Client: This site on a bacterial NAD-dependent epimerase/dehydratase family protein is rich in aromatic and aliphatic side chains, with charged groups scattered among them. How does a minibinder cover the greasy parts while satisfying the polar ones?

Target: MGGESLFLIGGNGFIGKNLVRCLSPYYQISVFDKYIDHDFFVDYPSVNVYQLDLVADKIPSEIIAPDYIINLASIVTAERDLSLFDELISSNLKVLLNLYERFKNTSSLKLFIQFGSSEEYGSISSPFKEENREYPNSPYALVKQLTTNTALMLHRNYGFPAMVVRPGNLFGPGQNKNKFIPYVIDKL

Starting binder: PTREQLIEALFRVLMRMMEMASRPGATGEDVFYAIGAAVEEEPNLSAGYDVEIDPERLIATLVPKPN

Folding the sequences together gives this model.
Amino acid sequence: MGGESLFLIGGNGFIGKNLVRCLSPYYQISVFDKYIDHDFFVDYPSVNVYQLDLVADKIPSEIIAPDYIINLASIVTAERDLSLFDELISSNLKVLLNLYERFKNTSSLKLFIQFGSSEEYGSISSPFKEENREYPNSPYALVKQLTTNTALMLHRNYGFPAMVVRPGNLFGPGQNKNKFIPYVIDKL
Amino acid sequence: PTREQLIEALFRVLMRMMEMASRPGATGEDVFYAIGAAVEEEPNLSAGYDVEIDPERLIATLVPKPN
């Protein structure tokens, strides 16, 4: 039974494609991404796929609002070059704010899940602890921290049903494994 | 556990969060306990990770267990 509707923002990435595979039997999924891997999505005909630049564009109002949104949109990089701030702000914070503006008056929206990143703690063998969050070591880490705090503020002060999931190093802490590991973060 | 097994465990935790959030009268605390219970029910996560709580910020973090 395809029950409730789920939007995957940035759903063409690694995590998004895996969520499509695992969740498409349970939800009516719509994927929104600037780039679409059509070869992957041909195997999921029940999934609605929208090629859209959410920095520049709004989700059209004629698309019916979902029950849930999972926002996976971000540029992921361990680069320390300060010139990346504009792109990081655009791909992380601006997208979040555009989604808020589009859905802030949507009473049917039950949960907005904002994905953080393991990079918020740095890419070095530092433990993933909340005190390490206070000392970001890259523009990416700082912008992800800002984006997380923005989502939490929108929940606390504006009633937007947002919560943040921050990835941990599930694939090999202190090893040279994959860095893209989600955290589970409670709703505030 | 393989990378795929971890991702599958994660999606089941996400499903539990959304299911709890859809229940009438559900609170943020209810979603929080559902996350904890869901992680405990996933051997591929719970064998290597704990859920750590920051009560001042109401944040739960998945952290590696000590060896």

Consultant: The 67-residue starting design lays helix 1 across target residues including F14, L23, F115 and F171. Every structure and outcome here reflects a model's prediction, and none is a measurement. Each step alters the template, meaning the best design so far.

Client: What comes of A21D and S22M in helix 1, with L58P in strand 2?

Consultant: Predicted binding is greatly reduced. Binder A21 and S22 originally rest against target L111 and K110, but the variant cannot be placed reliably. A charge beside leucine or a proline within a strand could each be responsible.

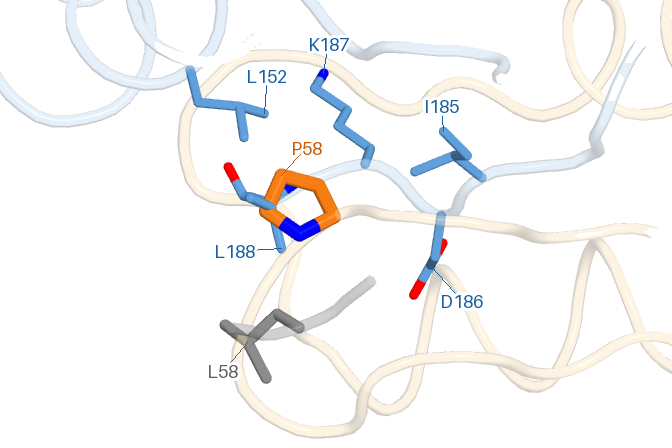
L58P overlaid on the earlier pose, with the old side chain gray, the new one orange and target residues, including L152 and D186, blue. Only one of the repeated predictions is pictured each time, with dashes for its possible hydrogen bonds; the text goes by what most predictions agree on, which may be fewer bonds.

Client: And F11A, in helix 1?

Consultant: It ranks far higher and becomes the template. Alanine keeps phenylalanine's contacts with target C22 and L23, while binder E8, L14 and M15 gain target C22, I113 and Y27, respectively. Removing the ring probably lets the helix settle closer.

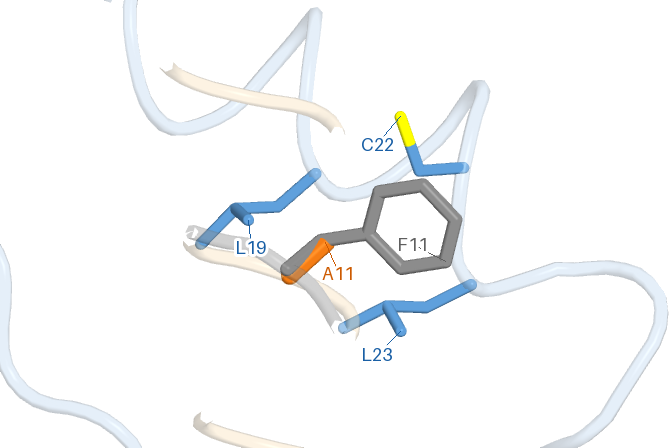
F11A beside target L19, C22 and L23.

Client: How about L10K, M17L and E19D in the same helix?

Consultant: The set is computed to be unfavorable. Binder position 10 trades packing against target F115 and F171 for hydrogen bonds to the P167 and N169 backbone. Position 17 exchanges target L111, I113 and V165 for M163, and position 19 loses a faint contact. Lysine may suit the aromatic patch poorly, though its effect isn't isolated.

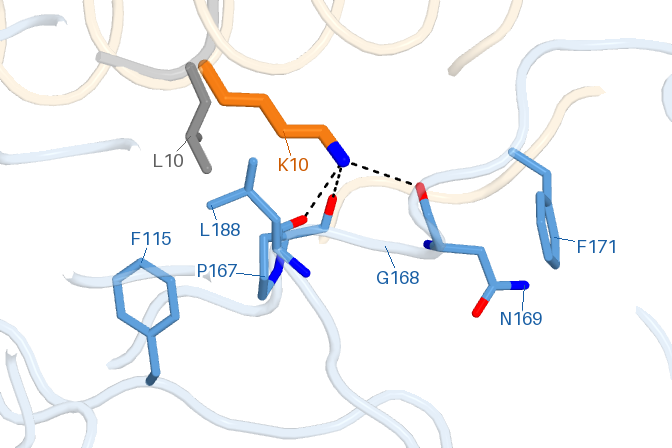
L10K with target F115, P167, N169 and F171.

Client: What about R3F, near the start of helix 1?

Consultant: Predicted binding is essentially unchanged, so arginine stays. The ring keeps target F14 and K179 and adds F171, with no evident benefit.

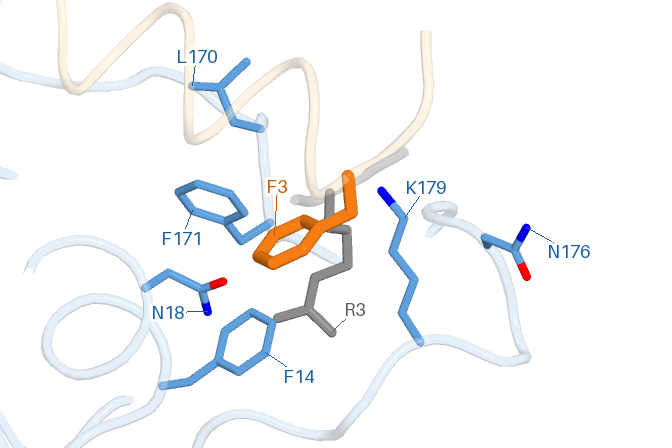
R3F near target F14, F171 and K179.

Client: Suppose M17A in helix 1, I35F in helix 2 and L58Q in strand 2 come together?

Consultant: Predicted binding is improved, and all three carry forward. Binder A17 gives up most of methionine's packing, but F35 reaches target V165, where isoleucine had no stable contact. Binder Q58 keeps target H155 and the backbone pairing with V164, adding a hydrogen bond to the A162 backbone. The ring's reach and the amide's bond may both help, but the credit can't be divided.

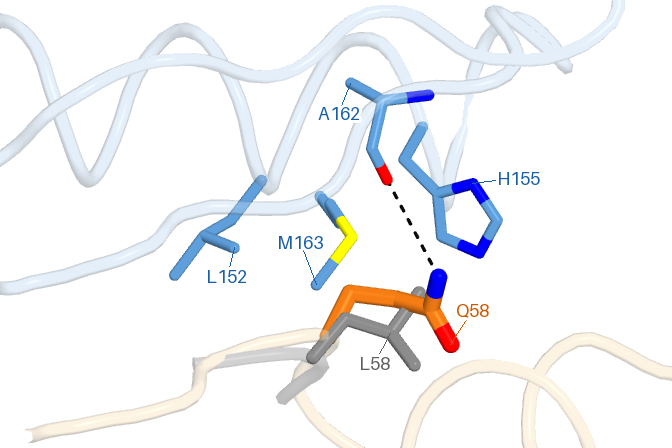
L58Q among target H155, A162 and M163.

Client: What does R3H do on that template?

Consultant: It ranks about the same and isn't kept. Histidine adds target F171 to arginine's contact with F14, so again a ring here brings no clear gain.

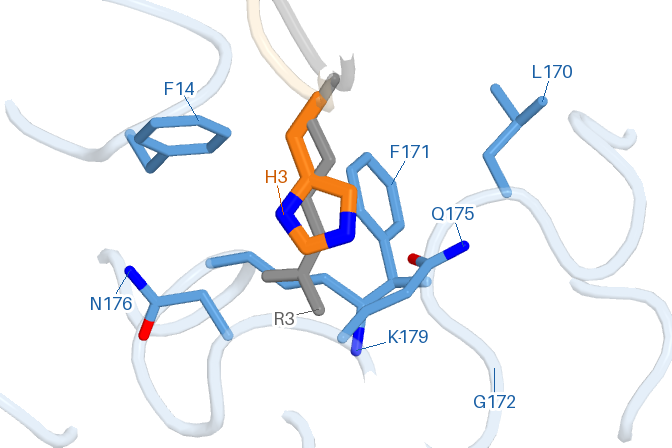
R3H beside target F14 and F171.

Client: And F35K, in helix 2?

Consultant: That ranks far worse. Lysine lies against target M163 instead of V165, the binder shifts, and its L10 and Y49 lose packing with target F171 and L170. This nonpolar strand surface probably offers little to compensate for stripping water from a charge.

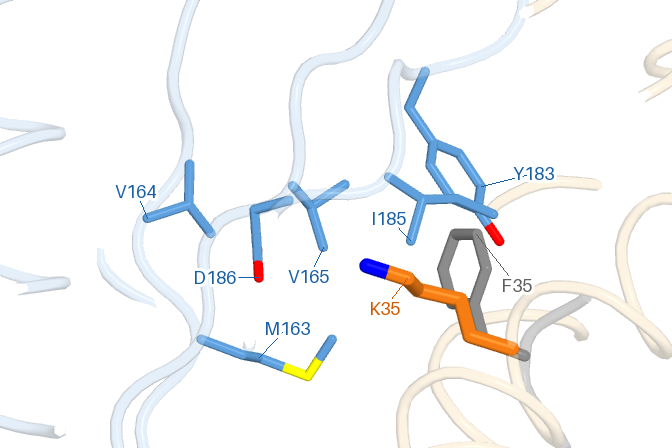
F35K near target M163 and V165.

Client: How does I59T in strand 2 fare?

Consultant: The ranking hardly moves, and the template stands. Threonine keeps target R166 and swaps L152 for V164, while binder R57 loses its salt bridge to target E130. Both side chains are beta-branched, which may preserve the strand.

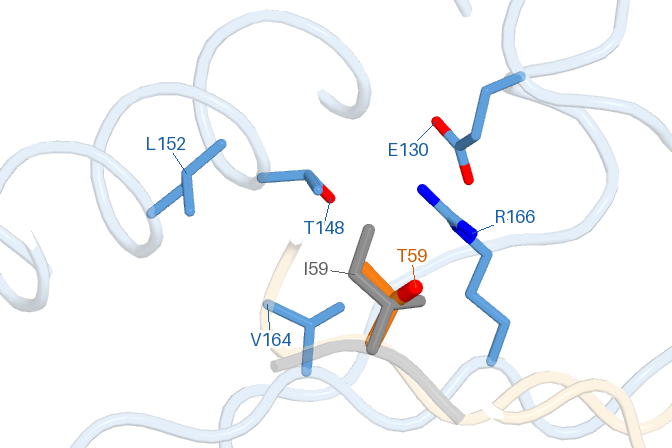
I59T with target L152, V164 and R166.

Client: What about E4V in the binder's first helix?

Consultant: Predicted binding is unchanged. Glutamate only grazes target N18 and R21, and valine just brushes those and F14, suggesting a peripheral position.

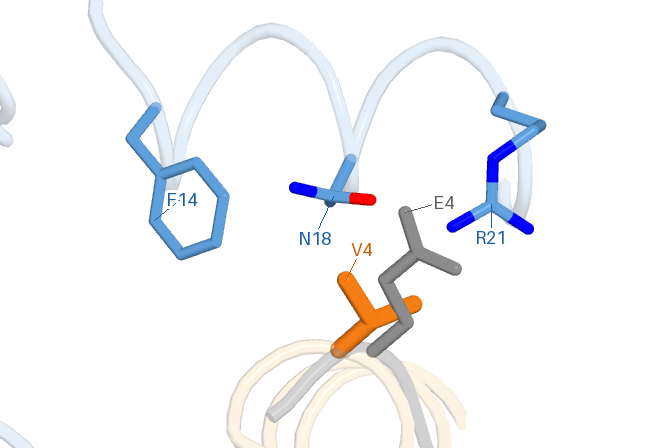
E4V near target F14, N18 and R21.

Client: And S22R in helix 1, with I59T and A60V in strand 2?

Consultant: Together they rank level with the template and aren't adopted. Binder R22 replaces serine's hydrogen bonds to target E4 and Y68 with packing against K110, and binder T59 behaves as before. Valine at 60 preserves the backbone bonds to target V164 and R166 and also touches V165.

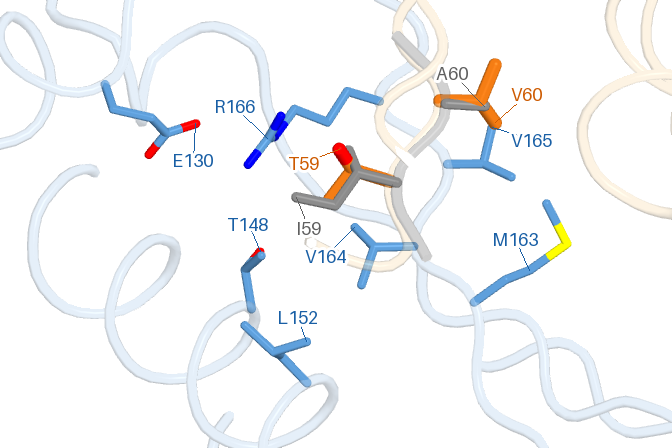
A60V and I59T alongside target V164, V165 and R166.

Client: What happens with A60D?

Consultant: It ranks lower. The backbone bonds to target V164 and R166 disappear, and the binder moves. Since alanine and valine both support that pairing, the likely trouble is aspartate's charge in nonpolar surroundings, or its weak preference for strands.

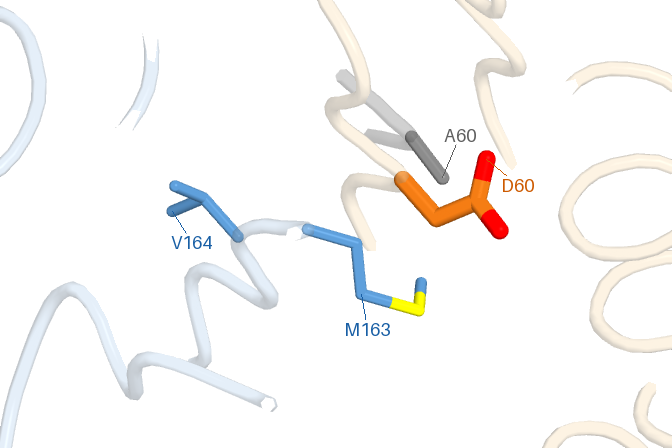
A60D beside target M163 and V164.

Client: How about E52W, in strand 1?

Consultant: The change is computed to be neutral. Tryptophan reaches target F128 and E130, where glutamate had no lasting partner. However, binder S22 loses its hydrogen bonds and L10 loses target F171, perhaps cancelling the gain.

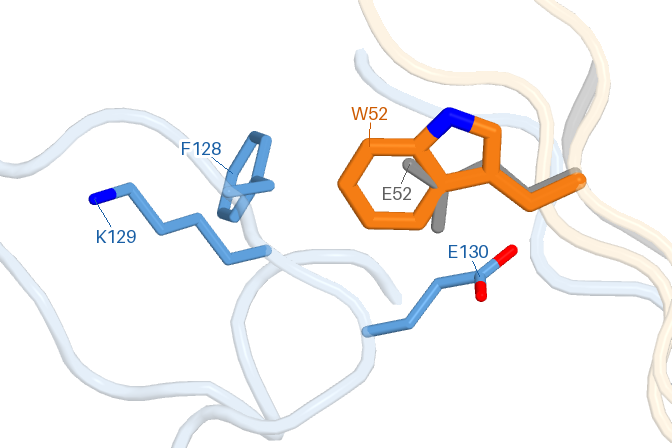
E52W with target F128, K129 and E130.

Client: And F32V, in helix 2?

Consultant: This ranks better and becomes the template. Valine largely withdraws from target M163, which binder F35 now contacts, and binder A21 gains target K110. The smaller side chain may leave the neighboring ring room to settle.

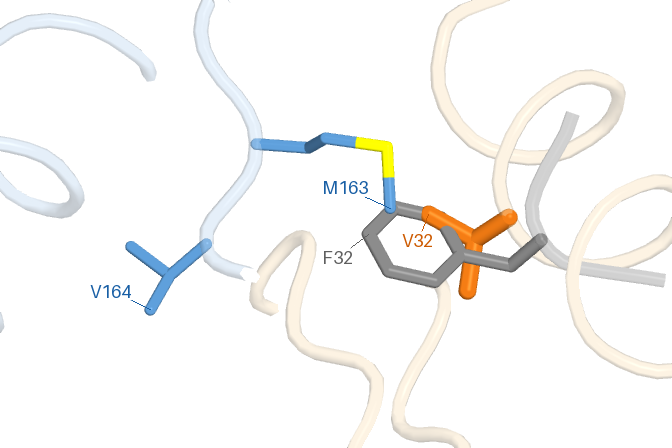
F32V near target M163 and V164.

Client: What follows from R3K, I7V and M18D, all in helix 1?

Consultant: Predicted binding is reduced. Binder K3 loses target F171, while V7 keeps isoleucine's partners and adds target L19. Binder M18 sits among target L6, Y27, Y68 and I70; aspartate retains Y68 and hydrogen-bonds to Y27 but abandons both aliphatic residues. That lost hydrophobic cover is a plausible cause, though the changes aren't separated.

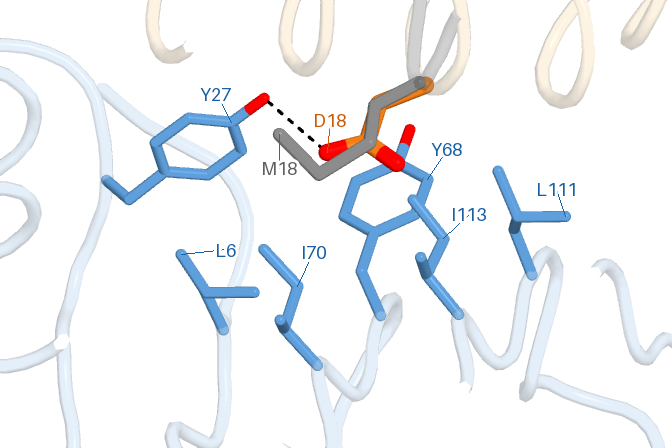
M18D among target L6, Y27, Y68 and I70.

Client: What of the binder changes L6E in helix 1, A38G in helix 2 and Q58M in strand 2?

Consultant: They rank about the same and aren't retained. Glutamate still touches target L170, presumably through its methylene groups, and position 38 has no consistent contact either way. Methionine keeps target H155, M163 and the backbone bond to V164, just as glutamine does.

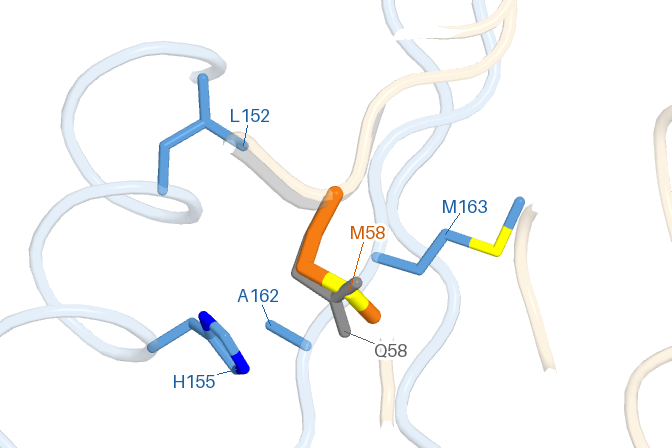
Q58M beside target H155 and M163.

Client: And S22A, at the end of helix 1?

Consultant: Predicted binding stays unchanged, so serine remains. Alanine cannot make its hydrogen bonds to target E4, Y68 and K110. Those bonds apparently add little, perhaps because water serves equally well.

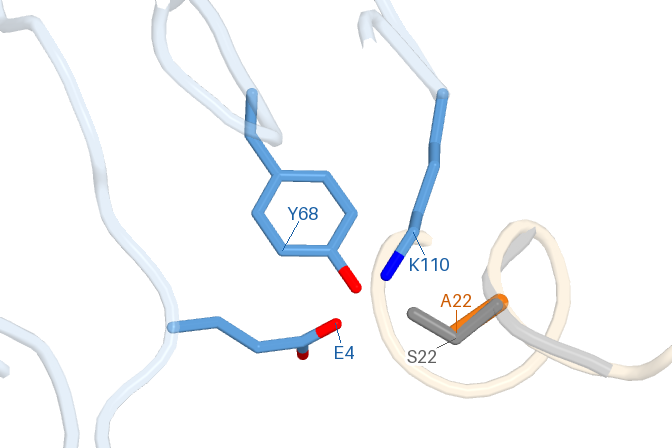
S22A with target E4, Y68 and K110.

Client: How does I59Y in strand 2 do?

Consultant: It ranks alongside the template, which stays. Tyrosine keeps target L152 and R166, adds V164 and hydrogen-bonds to E130. Binder R57 meanwhile loses its salt bridge to that glutamate, so one polar interaction may simply replace another.

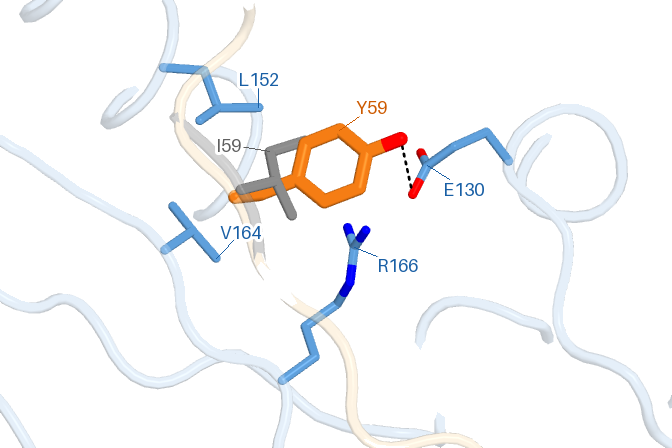
I59Y among target E130, L152, V164 and R166.

Client: Which design ranks best overall?

Consultant: The one carrying F11A, M17A, F32V, I35F and L58Q. It ranks far above the start, with a confidently predicted interface.

Final binder: PTREQLIEALARVLMRAMEMASRPGATGEDVVYAFGAAVEEEPNLSAGYDVEIDPERQIATLVPKPN

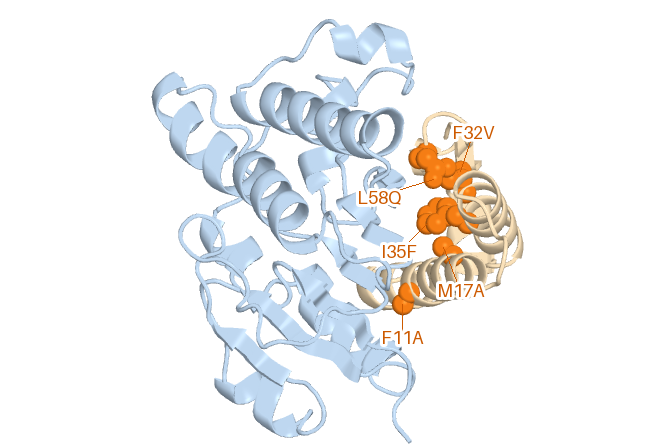
The whole final complex, with the target pale blue, the binder pale orange and side chains that differ from the start as orange spheres.

Client: So what does this target want from a binder?

Consultant: The predictions favor a nonpolar helix face together with a paired strand. On the helix, binder I7, L10, L14 and M15 cover target F14, F171, F115, L19 and Y26. Position 11 does best small, facing target C22 and L23, while a long hydrophobic residue at 18 reaches target L6 and I70. In helix 2, the favored arrangement is an aromatic ring at 35 over target M163 and V165, with a compact neighbor at 32.

Binder positions 58, 60 and 62 pair their backbone with target V164, R166 and G168, and alanine or valine suits 60. Nearby, binder L45, Y49 and L62 cover target L170.

The predictions argue against a bulky ring at 11, lysine at 35 and aspartate at 60. Less certainly, since those changes come in groups, they disfavor charges at 10, 18 and 21 and proline at 58. Extra contacts at 3, 52 and 59 bring no computed gain, so the fit of the hydrophobic core and the strand pairing deserve attention first.